Shaping a nanobody against a DUF4325 domain-containing protein

The starting design is a nanobody modelled against a DUF4325 domain-containing protein from Gammaproteobacteria, with all three of its binding loops (CDRs) on the target.

Target sequence: MINIVIAKDFSKTPFGRYTTDSPNSAERFRRDFLVPAFKSGEQDVVVDFRGIAYGIGSSFLEEAFGGLVRKEGLAKSRLKGRLVIKSDMPFYKEQIEKFIDIAEPEAS

Starting nanobody: EVQLVESGGGLVQPGRSLTLSCAASGFTISNEEVGWYRQAPGKQRELVAAIVGSYTLYADSVKGRFTISRDNAKNSIYLQMNSLRPEDTALYYCAADVLADRKKYWGQGTQVTVSS

Structure prediction before any mutation:
Amino acid sequence: MINIVIAKDFSKTPFGRYTTDSPNSAERFRRDFLVPAFKSGEQDVVVDFRGIAYGIGSSFLEEAFGGLVRKEGLAKSRLKGRLVIKSDMPFYKEQIEKFIDIAEPEAS
Amino acid sequence: EVQLVESGGGLVQPGRSLTLSCAASGFTISNEEVGWYRQAPGKQRELVAAIVGSYTLYADSVKGRFTISRDNAKNSIYLQMNSLRPEDTALYYCAADVLADRKKYWGQGTQVTVSS
């Protein structure tokens, strides 16, 4: 089991899609945390949203998690079989599942 | 066509105030993540203020002096800038992250110059 605690391991203030938006962006989170975690083996990847200073917007969630399919080419079935969301708010899990479901691979 | 058009910039003395406006067209801002960024010459573009769902965010350098707001009826966002300082001199950009497009859009910018 790979644990990613956003507030401890990444940032208490995640914001924005791209590194040009914020140093605590979805692009950096996907690149530096999510992709390595999914590529390091077949373990479950637990992403813990508790302890952030304020809410995380839908743009961040879409770029980080939808971007796993759109930009990194990871298979939806393997993401959903391994990804575990821990949150006090069901909204994050619901949005992440939706964004993965609707994502399509982009041509690189 | 998505467009963001900034206005309200100008030359002002330190300590004065300005209000920047950004008119959005081609989409409805009411549920989108919107914000103001700025870029000084030779520097990277930086976040100034944003509305993210029910939250507002401010860069530390502007907190307590600047206020972002949204008027859904006018499809516009605003930046009230009080107690302006020379270091606030920059080209100010309005930006919107349109979720359905999975894309961020930028205005052309409005110049704010603070000098005595």

Residues are numbered sequentially along each chain, not by an antibody scheme. The binder's CDR1 meets a target helix at Ser58 and Ser59, CDR2 covers target Phe15, Tyr54 and Gly55, and CDR3 reaches the target's charged Arg17, Asp21, Glu62 and Arg70. All structures and outcomes here are computed, not measured. Each round alters the current lead, the best design so far.

1. Q: Binder Glu33 in CDR1 hydrogen-bonds to target Ser58 and Ser59, while Leu99 in CDR3 touches target Ser58, Glu62 and Phe99. What do E33D and L99V together do to complex formation? A: It is predicted to be disfavoured, and both are dropped. No reliable pose emerges. Aspartate may be too short for those hydrogen bonds, but either change could be responsible.

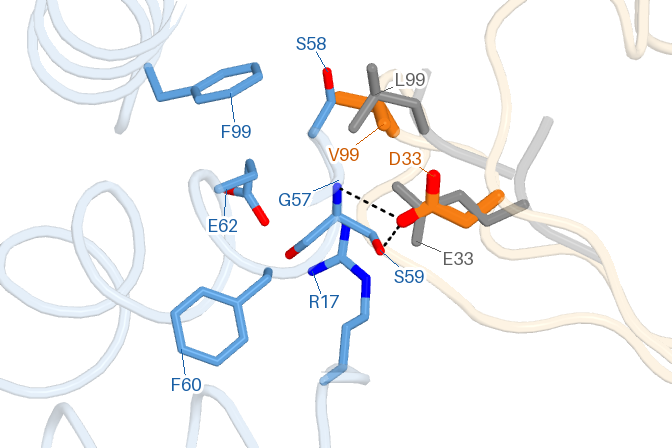
E33D and L99V near target Ser58, Ser59, Glu62 and Phe99, with old side chains gray, new ones orange and target residues blue. Each close-up shows one of several predicted models, with close polar atoms joined by dashes; some don't hold up in repeat predictions, and the text doesn't count them.

2. Q: Binder Tyr55 in CDR2 rests on target Tyr54 and Gly55. Can the Y55R variant out-bind the current lead? A: No, it is predicted to roughly tie, so tyrosine stays. Arginine only grazes target Met89 and Phe91. Elsewhere, binder Arg102 gains a salt bridge to target Glu106, while binder Leu47 and Ala50 leave target Phe15, so gains and losses may cancel.

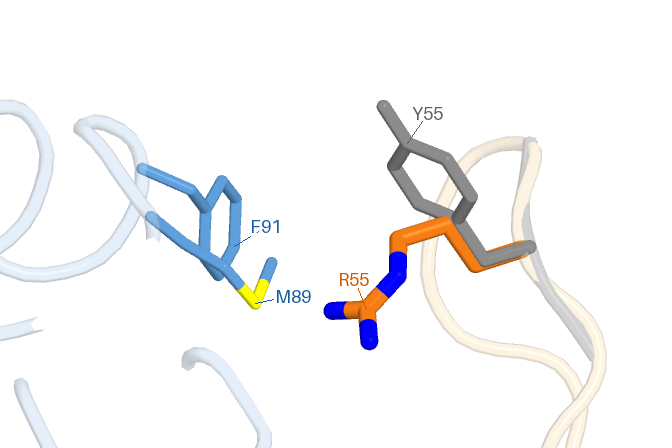
Y55R beside target Met89 and Phe91, with the old binder laid onto the new pose.

3. Q: Binder Asp97 in CDR3 forms a salt bridge with target Arg17 and a hydrogen bond with target Ser59. With D97E, would the binder hold on more firmly? A: No, less firmly in the prediction. The variant cannot be placed with confidence. Since the charge is unchanged, the extra length probably fits poorly.

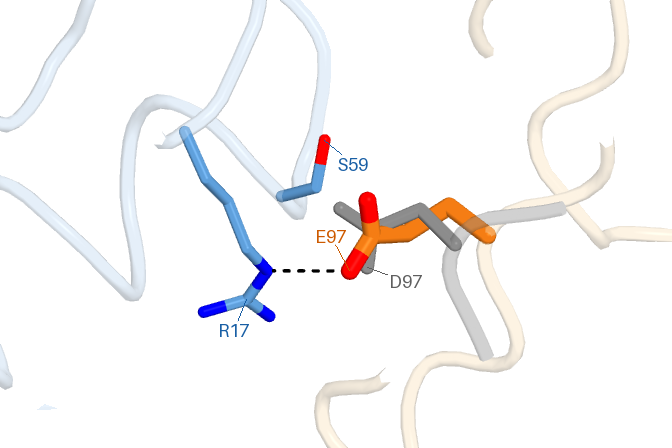
D97E beside target Arg17 and Ser59.

4. Q: D97Y puts an aromatic ring in place of the same aspartate, against target Arg17 and Ser59. How does this affect binding? A: It sharply erodes predicted binding, and Asp97 stays. The new contacts are uncertain, but tyrosine cannot form the salt bridge and may crowd the site.

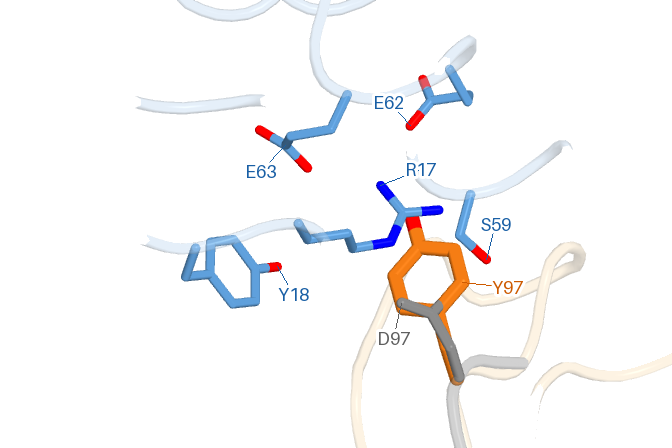
D97Y laid onto the earlier design's pose, near target Arg17, Tyr18, Ser59 and Glu62.

5. Q: Binder Arg102 in CDR3 lies against target Glu62 and the like-charged Arg70. What does R102E do to complex formation? A: It is predicted to be disfavoured, so arginine stays. No dependable pose results. Reversing the charge might ease repulsion from target Arg70, but plausibly creates a new repulsion with target Glu62.

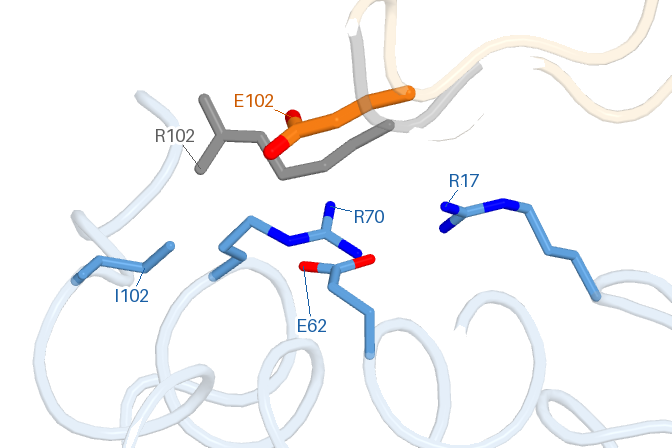
R102E among target Arg17, Glu62 and Arg70.

6. Q: Y55A removes the binder ring that lies on target Tyr54 and Gly55. Can this variant out-bind the current lead? A: No, it is predicted to fall short. Its placement is unresolved, though alanine is probably too small to reach target surface that tyrosine or arginine can touch.

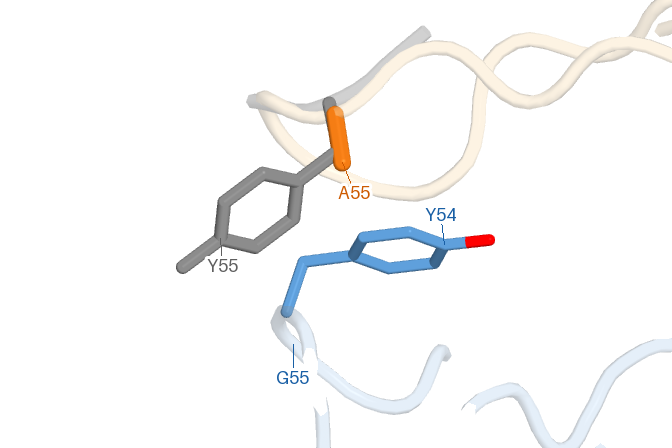
Y55A beside target Tyr54 and Gly55.

7. Q: Binder Leu57 in CDR2 touches target Phe15 and Tyr54, and Lys104 in CDR3 forms a salt bridge with target Asp21. With L57M and K104W, would the binder hold on more firmly? A: Yes, a firmer hold is predicted, and this becomes the current lead. The pose shifts, with binder Met57 against target Gly55 and Ile56. Binder Trp104 spreads over target Gly16, Arg17, Asp21 and Ser59, hydrogen-bonding to that serine. Its broad ring may more than repay the lost salt bridge, although neither change can take sole credit.

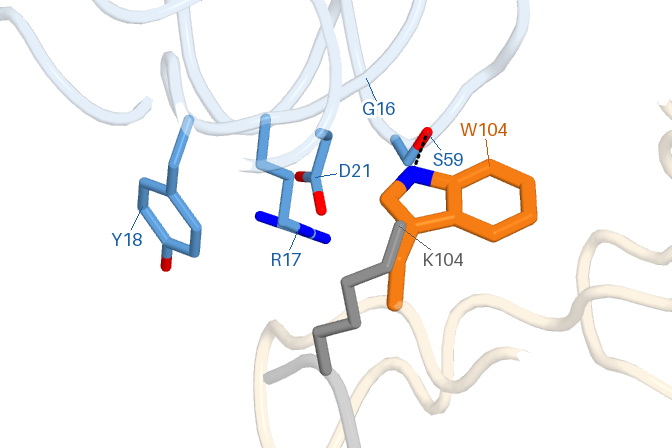
K104W among target Gly16, Arg17, Asp21 and Ser59.

8. Q: In the shifted pose, binder Asp97 still pairs with target Arg17 and touches target Ser59. How does D97S affect binding? A: It greatly erodes predicted binding and is discarded. Serine only brushes those two residues, and binder Glu33 and Val52 lose contacts with target Ser58. A small polar group seems no substitute for the negative charge.

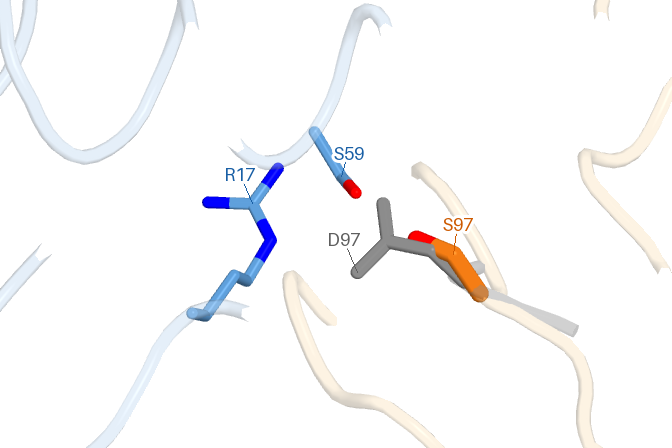
D97S beside target Arg17 and Ser59.

9. Q: D97E lengthens the binder's acid beside target Arg17 and Ser59, now in the shifted pose. What happens to complex formation? A: It is predicted to be strongly disfavoured. No trustworthy arrangement is found. Taken together, the changes at binder position 97 suggest that both aspartate's charge and its short reach matter.

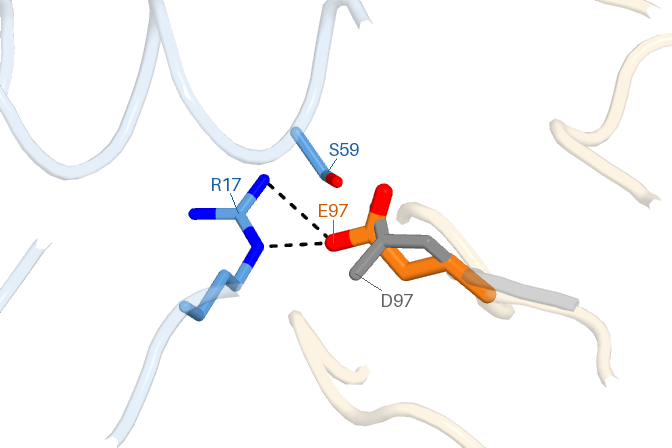
D97E with target Arg17 and Ser59.

10. Q: Binder Tyr55 now lies against target Met89 and Phe91. Can the Y55R variant out-bind the current lead? A: Yes, it is predicted to, and the change is kept. Arginine rests on target Phe91 and hydrogen-bonds to the backbone of target Ile56, while binder Trp106 gains contact with target Asp21. The same change tied in round 2, so the shifted pose has probably brought that backbone within reach.

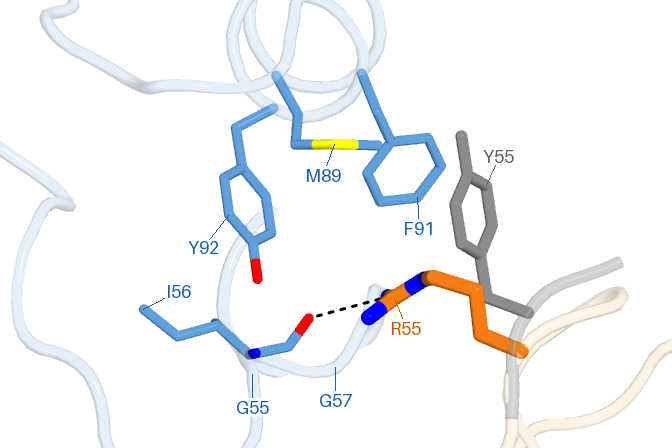
Y55R near target Ile56, Met89 and Phe91.

11. Q: Binder Arg55 engages target Ile56 and Phe91, and binder Met57 now touches target Tyr54 and Gly55. Would R55W with M57I give a firmer hold? A: No, the predicted hold is far weaker, and neither is kept. Isoleucine retains methionine's partners, but tryptophan touches target Met89 and lacks the backbone hydrogen bond. Binder Trp104 and Trp106 also lose target Arg17 and Asp21 respectively, suggesting that the disturbance spreads beyond CDR2.

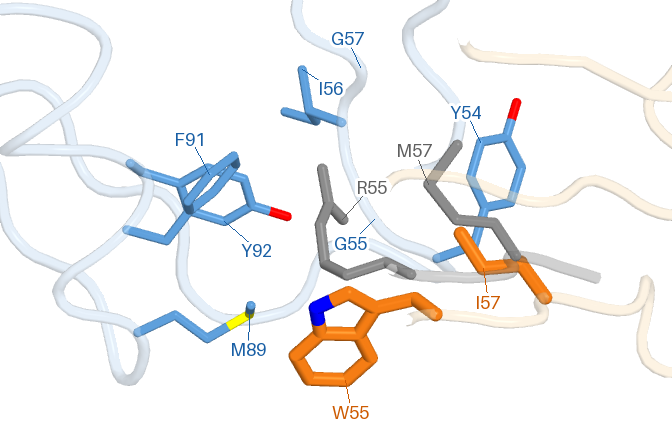
R55W and M57I near target Tyr54, Gly55, Ile56, Met89 and Phe91.

12. Q: Binder Arg102 now touches target Arg17 and Arg70, forms a salt bridge with target Glu62 and bonds through its own backbone to target Tyr18. How does R102T affect binding? A: It severely erodes predicted binding. Of these contacts only the backbone bond survives, and binder Arg55 loses its bond to target Ile56. Threonine probably lacks both the reach and the charge for this site.

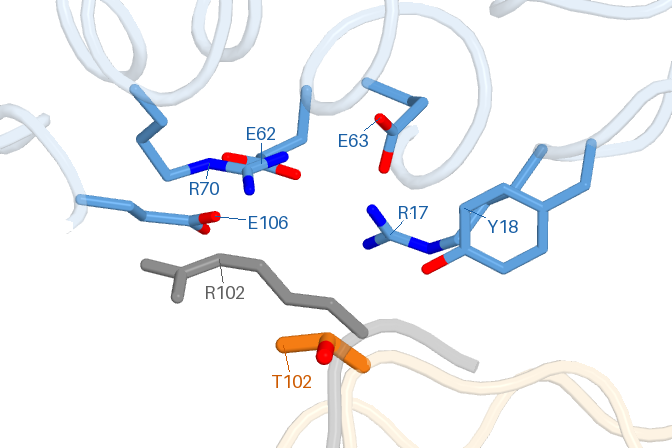
R102T among target Arg17, Tyr18, Glu62 and Arg70.

13. Q: R102F replaces that same arginine, beside target Arg17, Glu62 and Arg70, with a large neutral ring. What happens to complex formation? A: It is predicted to be heavily disfavoured, so Arg102 stays. Phenylalanine touches all three and keeps the backbone bond to target Tyr18, but the salt bridge goes, as does binder Arg55's bond to target Ile56. Bulk apparently cannot replace the positive charge.

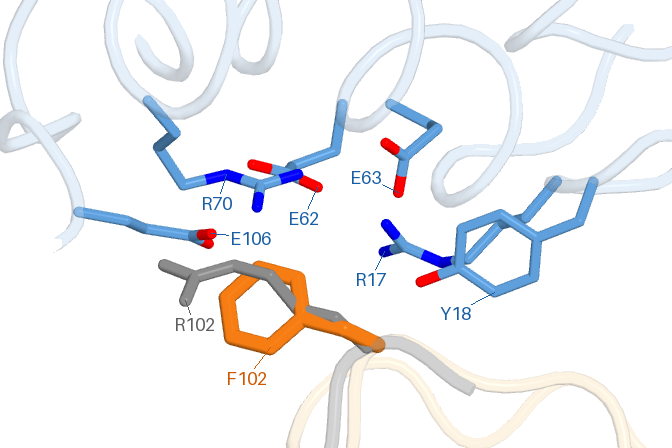
R102F among target Arg17, Tyr18, Glu62 and Arg70.

14. Q: Binder Arg55 meets target Ile56 and Phe91, while binder Trp104 covers target Gly16, Arg17, Asp21 and Ser59. Can a variant with R55Y and W104R out-bind the current lead? A: No, it is predicted to fall far short. Its position on the target is uncertain. Undoing round 10 probably costs something, and losing the tryptophan ring may add to it, but W104R is not tested alone.

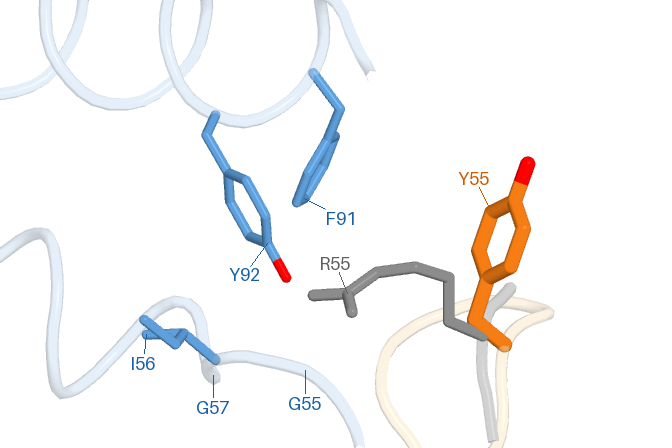
R55Y laid onto the earlier design's pose, near target Gly55, Ile56 and Phe91.

15. Q: Binder Glu33 touches target Gly57 and hydrogen-bonds to the backbone of target Ser58 and Ser59, and to the latter's side chain. With E33Y, would the binder hold on more firmly? A: No, much less firmly by prediction. No clear pose is obtained. The first turn of a helix exposes backbone NH groups that suit a carboxylate, and tyrosine probably cannot cap them as glutamate does.

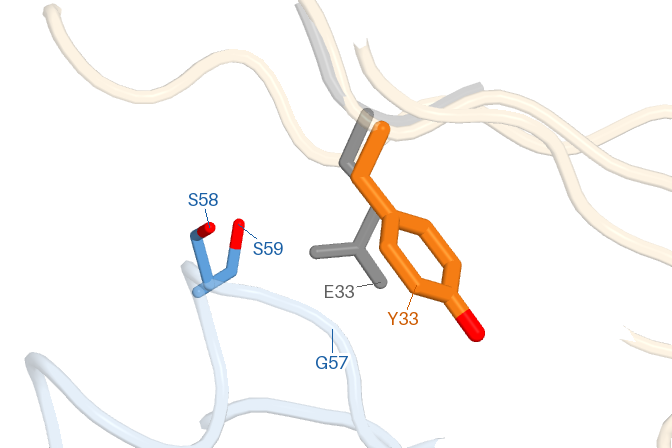
E33Y beside target Gly57, Ser58 and Ser59.

16. Q: Binder Met57 lies along target Tyr54 and Gly55. How does M57I alone affect binding? A: It erodes predicted binding, so methionine stays. Isoleucine touches only target Gly55, perhaps because a branched side chain follows this loop less well than a flexible one. The loss is smaller than in round 11, suggesting that R55W adds harm there.

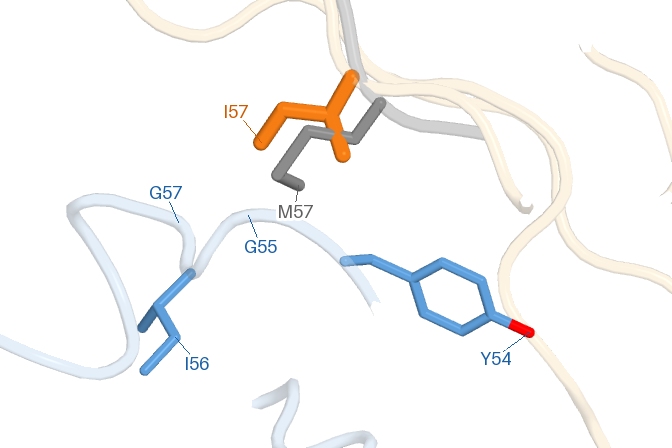
M57I beside target Tyr54, Gly55 and Ile56.

17. Q: Binder Leu99 now only skims target Arg17 and Glu62. What does L99S do to complex formation? A: It is predicted to be favoured, and the change is kept. Serine makes no lasting target contact. Binder Trp104 gains target Phe15, while binder Gln44 loses target Pro23. The contacts do not clearly explain the gain, though removing a little-used hydrophobic group near charged residues may help CDR3 settle.

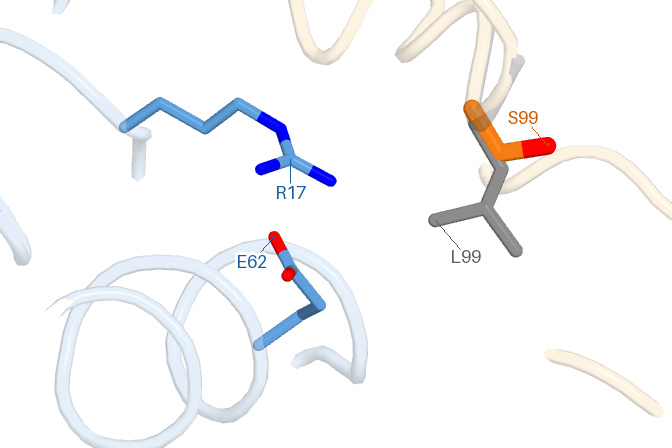
L99S near target Arg17 and Glu62.

The best design overall carries Y55R, L57M, L99S and K104W. It is predicted to bind far better than the start, and its interface is modelled with confidence.

Final nanobody: EVQLVESGGGLVQPGRSLTLSCAASGFTISNEEVGWYRQAPGKQRELVAAIVGSRTMYADSVKGRFTISRDNAKNSIYLQMNSLRPEDTALYYCAADVSADRKWYWGQGTQVTVSS

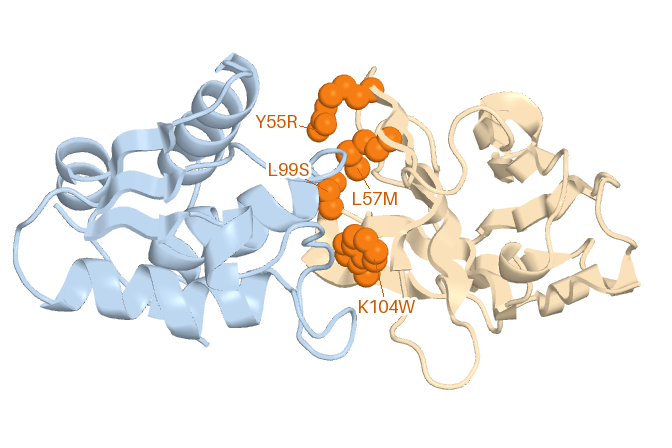
The whole final complex, with the target pale blue, the binder pale orange and side chains that differ from the start as orange spheres.

The predictions favour a binder that keeps three charged anchors. Glu33 meets the start of the target helix at Ser58 and Ser59. Asp97 offers a short acid to target Arg17. Arg102 supplies a long, positive side chain that bridges to target Glu62 and Glu106, despite the nearby target Arg70.

Around these anchors, they favour binder Arg55, provided the pose lets it reach the backbone of target Ile56. They also favour a pair introduced together: flexible Met57 against target Gly55, and broad Trp104 across target Phe15, Gly16, Arg17, Asp21 and Ser59. Binder position 99 does better with a small, polar serine than with leucine. The framework contributes too, with binder Tyr37, Leu47 and Trp106 on target Phe15, Tyr54 and Asp21 respectively.

The changes to avoid, by these predictions, are lengthening or neutralising binder Asp97, removing the positive charge at 102, putting a bulky ring at 33, branching the side chain at 57, and giving up Arg55 once it bonds to the target's backbone.